# Replacements in a nanobody designed against a DUF4936 protein

The target was a DUF4936 family protein from Undibacterium. The site was a largely helical surface with hydrophobic, basic and acidic patches.

Target sequence: MDCYIYYKAPEASSRQVQVCVQRLFRYLLDHHAVMNNAPLQMPILQRRPESEHGVQTWMEVYRNIPENFAHLAQDAAIASGIIEFLVGDRRLEYFIDADGN

Starting nanobody sequence: QVQLQESGGGLVQPGGSLRLSCAASGDISGILYMGWYRQAPGHQRELVAVKSRSGYTTYTESVKGRFTISRDNARKMVYLQMNSLKPEDTAVYYCNAFVIERRPGYDELYDYWGQGTQVTVSS

Predicted complex (target, then binder):
């Protein structure tokens, strides 16, 4: 199962978003390895190429997430500082492969 | 620049309580969150508790239900109430502030740390 986390932030904060997400990924990688005795797959940060009214849309991509991922992701977001830069909510969506795997 | 000064560490028996305090001074207008980290010998510094400017909190799992972070914004203080202390809580505790600071051309993010205060829980 994969998780996609997306949100909006001001274009002026783009550098700060990237710094906070690096901190967020570090938190997840450190805590996942300790709790699950296996490393989390390296997460990816993407964004839409266009900016709408000075606001950018960002997406975090997580492959093969653990069962407790939503709680861990929320803790990581708080510890990273990312929440302080958002316009609106962080949203999570879950996907599996089209064949059910 | 932000300066942080911790107090309240010490020696305590298992099951006891301590309250850590941290005073923030200097240019505190950009503080995004304050919190506590700890480091035991041979371990990495780990997050204990954070309280964001927006009021969000998180705790490391091993301290949930026992530790409480609070802020006094009027006094520029953050506190960690530590109850039901265990030997594994023995560490140096560091106050932390995560700060956005204005720079010519763009703003930058910094972590500021106190000097640390020793907490020892001995059986």
């Amino acid at each position: 199962m994969d998780c996609y986390i997306y949100y909006k932030a001001p274009e002026a904060s783009s550098r700060q978003v990237q710094v906070c997400v690096q901190r967020l990924f570090r938190y997840l990688l450190d805590h996942h390895a300790v709790m699950n005795n296996a490393p989390l797959q390296m997460p990816i940060l993407q964004r839409r190429p266009e900016s709408e009214h000075g606001v950018q849309t960002w997406m975090e991509v997580y492959r093969n997430i653990p069962e407790n991922f939503a709680h861990l992701a929320q803790d990581a977001a708080i510890a990273s500082g990312i929440i302080e830069f958002l316009v609106g909510d962080r949203r999570l969506e879950y996907f599996i492969d089209a064949d059910g795997n | 620049q932000v300066q942080l000064q911790e107090s309240g560490g010490g020696l305590v028996q298992p099951g006891g309580s301590l309250r850590l305090s941290c005073a923030a001074s200097g240019d505190i207008s950009g503080i995004l969150y304050m919190g506590w980290y700890r480091q035991a010998p041979g371990h990495q510094r780990e997050l204990v508790a954070v309280k964001s400017r927006s009021g969000y909190t998180t705790y490391t799992e091993s301290v949930k239900g026992r530790f409480t972070i609070s802020r006094d914004n009027a006094r520029k203080m953050v506190y960690l109430q530590m109850n039901s202390l265990k030997p594994e809580d023995t560490a140096v505790y560091y106050c932390n502030a995560f700060v956005i600071e204005r720079r010519p051309g763009y703003d930058e993010l910094y972590d500021y740390w106190g000097q640390g205060t020793q907490v020892t829980v001995s059986s």

Initially, the binder's CDR1 and CDR2 lay mainly against the target stretch from D75 to F85, while CDR3 followed the helix bearing target R15, Q16, V19 and R23. All structures and outcomes here were predicted computationally, without experimental confirmation.

## 1. Position 33

Replacing Y with Q at position 33 in CDR1 made the modelled interaction much stronger. The tyrosine had hydrogen-bonded to target R23 and the A79 backbone while resting against A79 and G81. Glutamine kept only the backbone bond, and binder T58 gained contact with target A79. A slimmer polar side chain may have fitted this spot better than a ring. This variant became the parent.

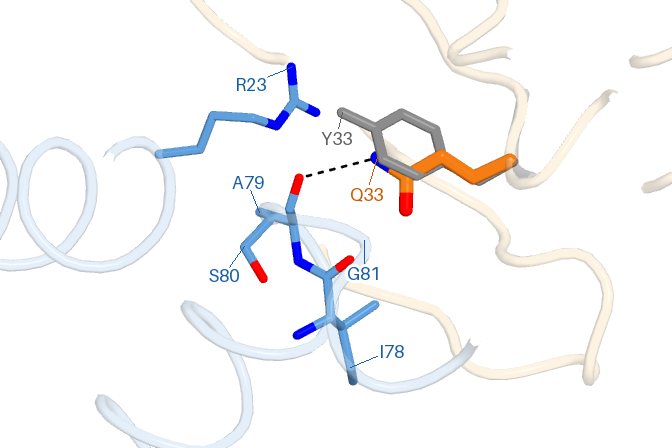
Y to Q at position 33, with the old side chain in gray, the new one in orange and target R23 and I78 to G81 in blue. These views use one predicted model apiece and draw its polar contacts as dashes; a bond that most other predictions lack is treated as absent in the text.

## 2. Position 54

The variant with S to D at position 54 in CDR2 came out far behind the parent in the prediction. Serine had hydrogen-bonded to target E84 through both backbone and side chain. Aspartate instead placed a negative charge beside that glutamate, and the bond from binder S52 to E84 also disappeared, making charge repulsion a likely cause.

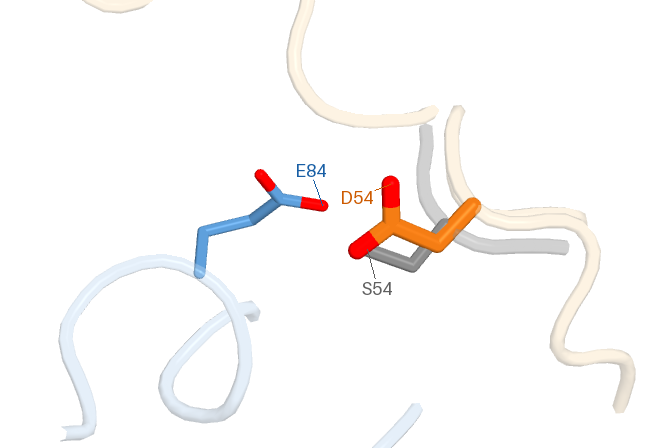
S to D at position 54, beside target E84.

## 3. Positions 32 and 106

Together, L to Y at position 32 in CDR1 and Y to F at position 106 in CDR3 were expected to reduce affinity. Binder Y32 left target E84 and reached Q16 and C20, while F106, lacking a hydroxyl, lost the hydrogen bond and packing with target R15. The binder shifted, gaining framework contacts but shedding some in CDR2. Neither replacement could be blamed individually.

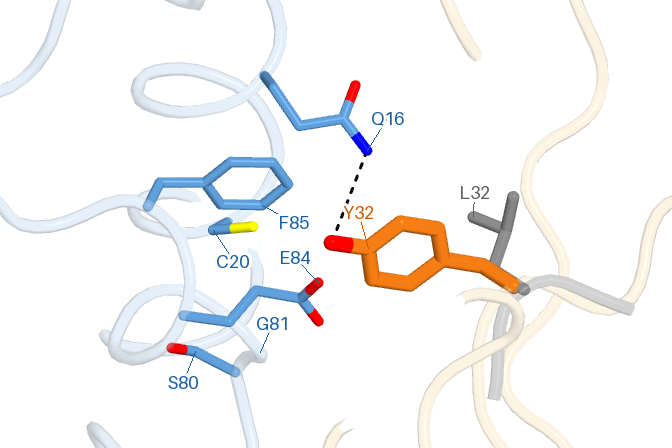
L to Y at position 32 near target Q16, C20, E84 and F85, with the parent overlaid on the new pose.

## 4. Positions 56 and 58

With Y to F at position 56 and T to N at position 58, both in CDR2, the modelled interaction became much weaker. Binder F56 still touched target I83 but no longer I78. Asparagine retained contact with target I78 but gave up threonine's hydrogen bond to D75 and its packing against D75 and A79. Contacts with target E84 also thinned, suggesting a broader loosening.

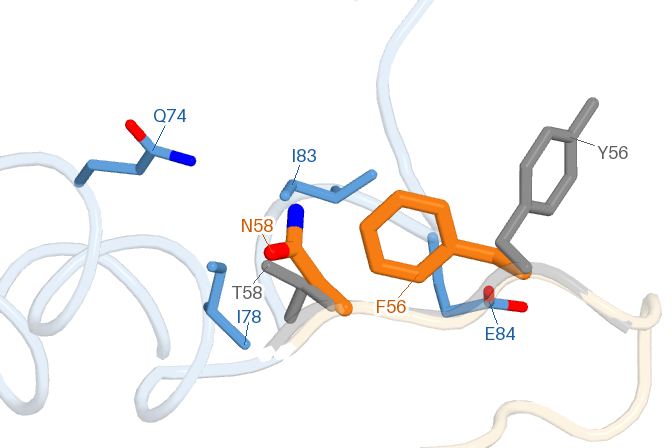
Y to F at position 56 and T to N at position 58 near target I78 and I83, with the parent overlaid on the new pose.

## 5. Position 56

On its own, Y to Q at position 56 was expected to reduce affinity sharply. The tyrosine had spanned target I78 and I83, whereas glutamine reached only I83, and the backbone of binder S54 lost its bond to target E84. Glutamine apparently covered less of this hydrophobic patch and offered nothing in exchange.

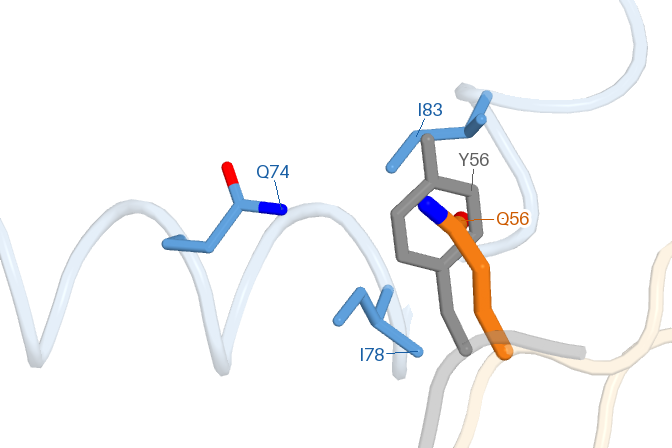
Y to Q at position 56, with target Q74, I78 and I83.

## 6. Positions 32 and 98

Pairing L to I at position 32 with F to L at position 98 in CDR3 put the variant far behind in the prediction. Binder I32 kept target F85 but lost E84, and L98 kept target R23 but lost the ring's contacts with C20 and G81. The salt bridge from binder K64 to target D75 also broke. Reduced packing may have contributed, though the two effects were not separated.

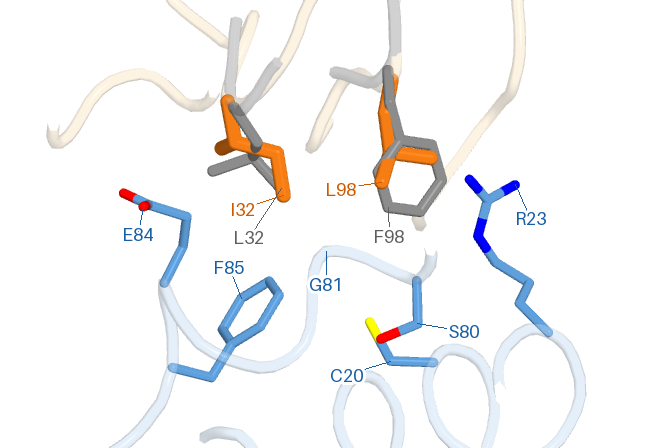
L to I at position 32 and F to L at position 98, with target C20, R23, G81, E84 and F85.

## 7. Positions 53 and 54

The CDR2 replacements R to K at position 53 and S to N at position 54 weakened the modelled interaction. Arginine had only grazed target E84, and lysine found no lasting partner. Asparagine preserved the side-chain bond to E84 but not the backbone bond, while binder T58 lost hold of target D75. These losses plausibly outweighed new framework contacts.

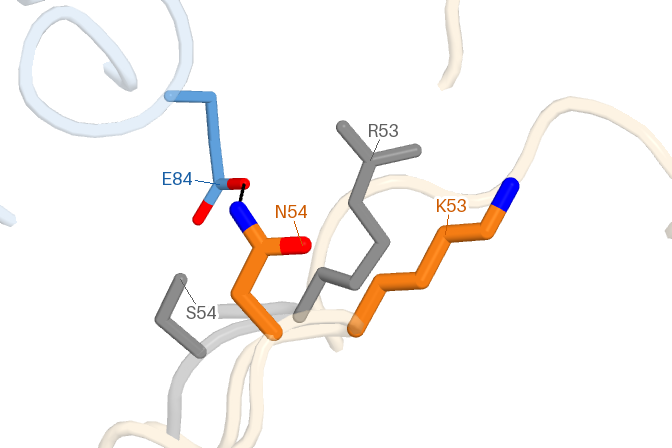
R to K at position 53 and S to N at position 54, beside target E84.

## 8. Positions 100 and 106

A variant carrying I to L at position 100 and Y to E at position 106, both in CDR3, finished about level with the parent in the prediction. Leucine lay against target Q16 and F85 as isoleucine had. Glutamate exchanged tyrosine's hydrogen bond to target R15 for a salt bridge, apparently an even trade. Neither replacement was kept.

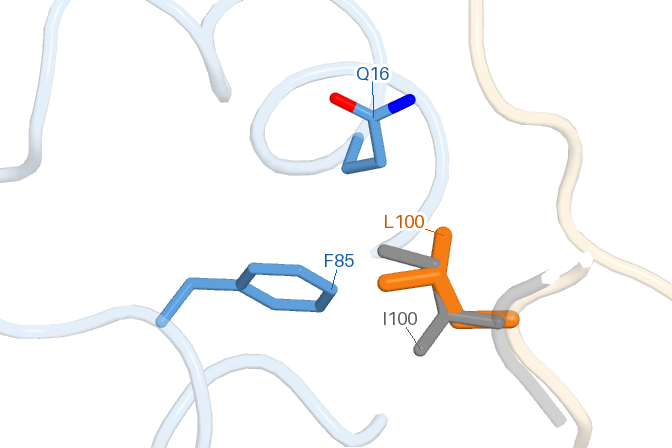
I to L at position 100, with target Q16 and F85.

## 9. Position 109

Changing L to M at position 109 in CDR3 was expected to reduce affinity. Methionine retained contact with target Q16 and V19 and extended to F85. However, binder F98 came away from target C20 and G81, and binder D107 lost its backbone bond to target Q16. The longer side chain may have disturbed its neighbors.

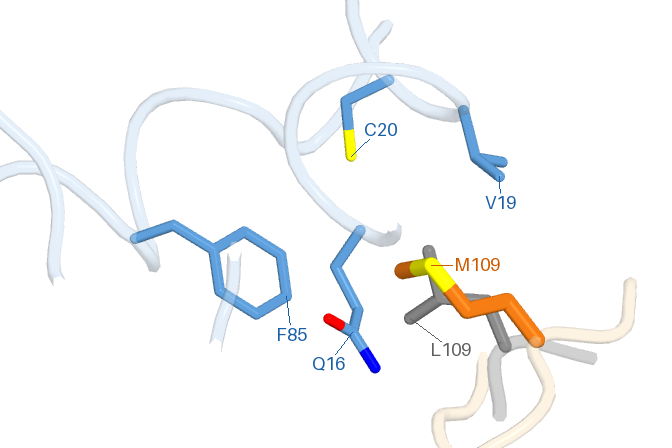
L to M at position 109, with target Q16, V19, C20 and F85.

## 10. Position 108

After E to Q at position 108 in CDR3, the modelled interaction was essentially unchanged. The salt bridge to target R15 vanished, and glutamine merely brushed target Q16, so that charge pair seemed to contribute little. The parent was retained.

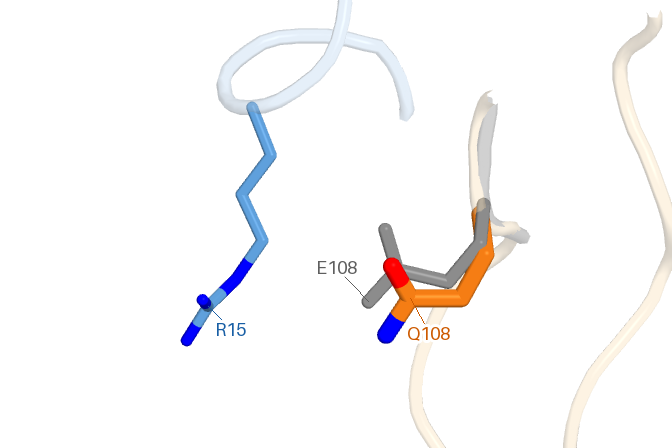
E to Q at position 108, beside target R15.

## 11. Position 33

The Q to R replacement at position 33 came out behind in the prediction. Arginine maintained the hydrogen bond to the backbone of target A79 but brought a positive charge close to target R23. Binder T58 also lost contact with A79, and binder E108 lost its bridge to target R15. Repulsion and added bulk were both plausible causes.

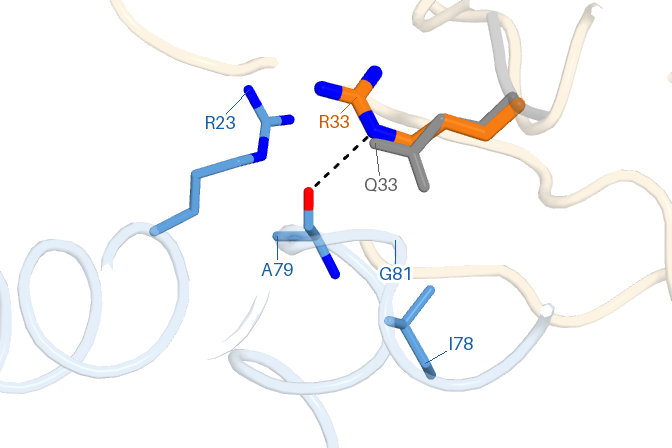
Q to R at position 33, with target R23, I78, A79 and G81.

## 12. Position 107

Little change in affinity was expected from D to G at position 107 in CDR3. This residue bonded to target Q16 through its backbone, which glycine could do without a side chain. The replacement was not carried forward.

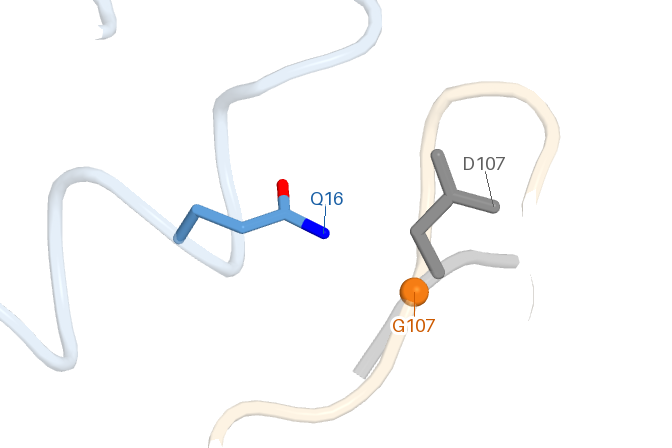
D to G at position 107, beside target Q16.

## 13. Position 58

With T to G at position 58, the variant came out ahead in the prediction. Threonine's hydrogen bond to target D75 and its packing were lost, leaving only a faint contact with target I78. The binder shifted so that Q33 bonded to the backbone of target I78, while framework Y37 and Q44 met target A79 and H31, respectively. Removing the side chain may have allowed a better overall fit, despite losses such as binder Y56 parting from I78. This variant became the parent.

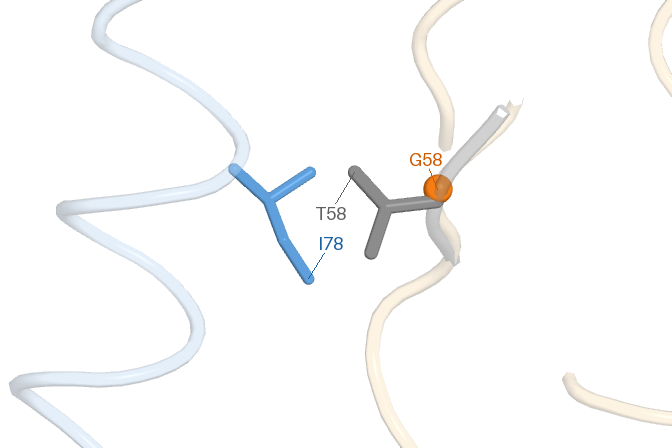
T to G at position 58 near target I78, with the previous parent overlaid on the new pose.

## 14. Positions 100 and 105

Combining I to V at position 100 with G to D at position 105 in CDR3 gave a weaker modelled interaction than the new parent's. Isoleucine had rested on target Q16 and V19, whereas the shorter valine scarcely reached V19. Binder residue 105 remained at the fringe of target R15. Lost packing was a possible explanation, but neither replacement was tested alone.

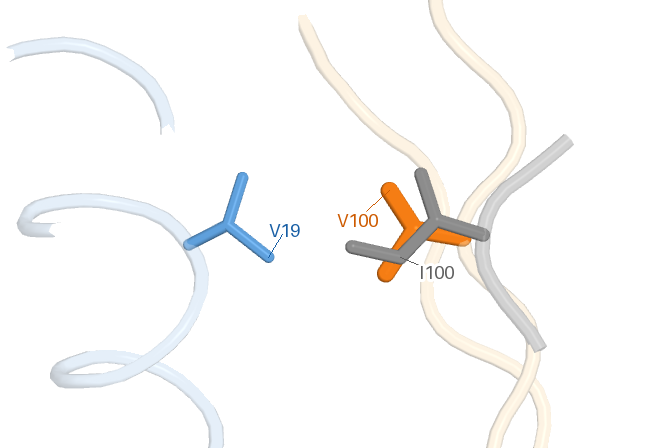
I to V at position 100 near target V19, with the parent overlaid on the new pose.

## 15. Position 33

Reverting Q to Y at position 33 was expected to reduce affinity greatly. The ring leaned on target G81 and made none of glutamine's bonds to the backbone of target I78 and A79. Binder Q44, L47 and N96 also lost contacts. As in the first variant, this spot appeared to suit a slender amide better than an aromatic ring.

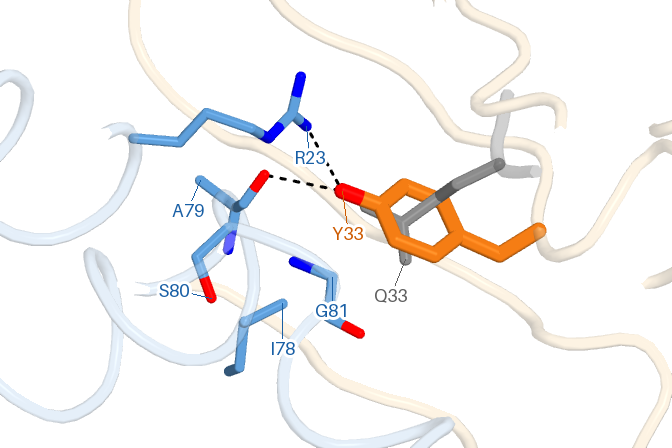
Q to Y at position 33, with target R23 and I78 to G81.

## 16. Position 32

Shortening L to A at position 32 left the variant roughly even with the parent in the prediction. Leucine had touched target F85, and alanine made no persistent contact, suggesting that this packing was dispensable in this parent. A new backbone bond from binder R103 to target R15 may also have compensated. Leucine was retained.

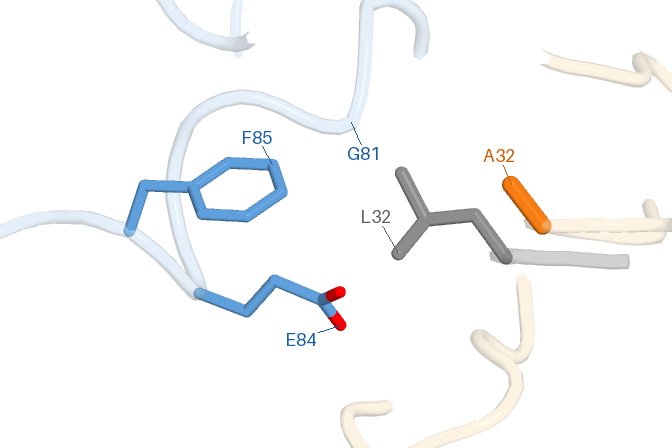
L to A at position 32, with target G81, E84 and F85.

## 17. Position 58

Introducing G to D at position 58 made the modelled interaction far weaker. Glycine had been just within reach of target I78, but aspartate found no stable partner and the binder adopted a different pose. An acidic side chain may have been incompatible with the earlier placement near target D75, although the contacts did not establish this.

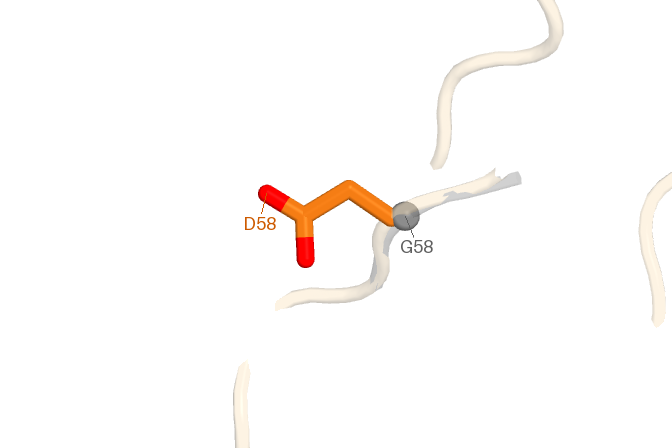
G to D at position 58, with the parent overlaid on the new pose and no target residue near enough to draw.

## 18. Position 102

The R to E replacement at position 102 in CDR3 was expected to leave affinity about the same. Arginine had sat near the similarly charged target R15, while glutamate lightly touched target Q16. Relieving the apparent repulsion brought no evident benefit, and the parent was kept.

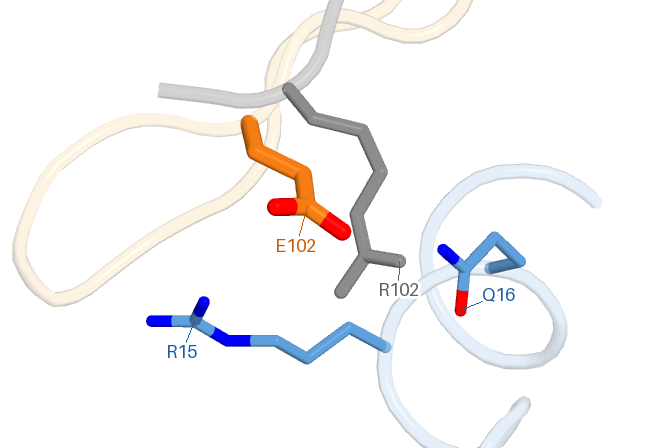
R to E at position 102, with target R15 and Q16.

## 19. Positions 56 and 98

When Y to R at position 56 was combined with F to L at position 98, the modelled interaction got stronger. Tyrosine had contacted only target I83 in this parent. Arginine lay along target I83 and E84 and hydrogen-bonded to the backbone of I83, E84 and L86, a role suited to its long, donor-rich side chain. Binder L98 kept target R23 but lost S80 and G81. The new bonds offered a plausible explanation, but the gain could be assigned only to the pair. Both replacements were kept.

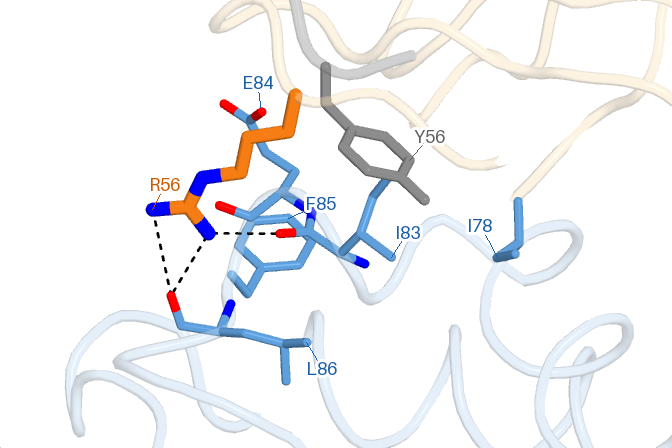
Y to R at position 56, with target I78 and I83 to L86.

## The final design and what the target favored

The last variant was the best overall and came out far ahead of the starting nanobody in the prediction, with a confidently modelled interface. It carried Y to Q at position 33, Y to R at position 56, T to G at position 58 and F to L at position 98.

Final nanobody sequence: QVQLQESGGGLVQPGGSLRLSCAASGDISGILQMGWYRQAPGHQRELVAVKSRSGRTGYTESVKGRFTISRDNARKMVYLQMNSLKPEDTAVYYCNALVIERRPGYDELYDYWGQGTQVTVSS

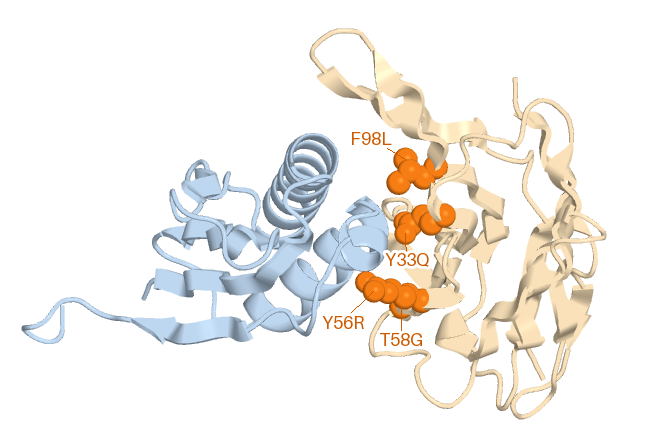
The final complex, with the target in pale blue, the binder in pale orange and side chains that differed from the start as orange spheres.

The predictions favored hydrogen bonds to the target's accessible backbone. Glutamine at binder position 33 supplied these at target I78 and A79, and arginine at position 56, tested only alongside L98, supplied them around target I83 to L86. Small hydroxyl side chains at binder positions 52 and 54 held target E84. Glycine was preferred at position 58, in a pose that brought framework Y37, Q44 and L47 against the target.

In CDR3, the predictions favored keeping hydrophobic side chains at positions 98, 100 and 109 against the target helix from Q16 to R23, with binder D111, which was never varied, pairing with R23. Binder positions 102, 107 and 108 tolerated the replacements tried, and position 32 tolerated alanine.

The binder residues to avoid, according to the predictions, were tyrosine or arginine at 33, aspartate at 54 or 58, glutamine at 56 and methionine at 109. Extra contacts made by one side chain were an unreliable guide, and each replacement was better judged together with its effect on the surrounding interface.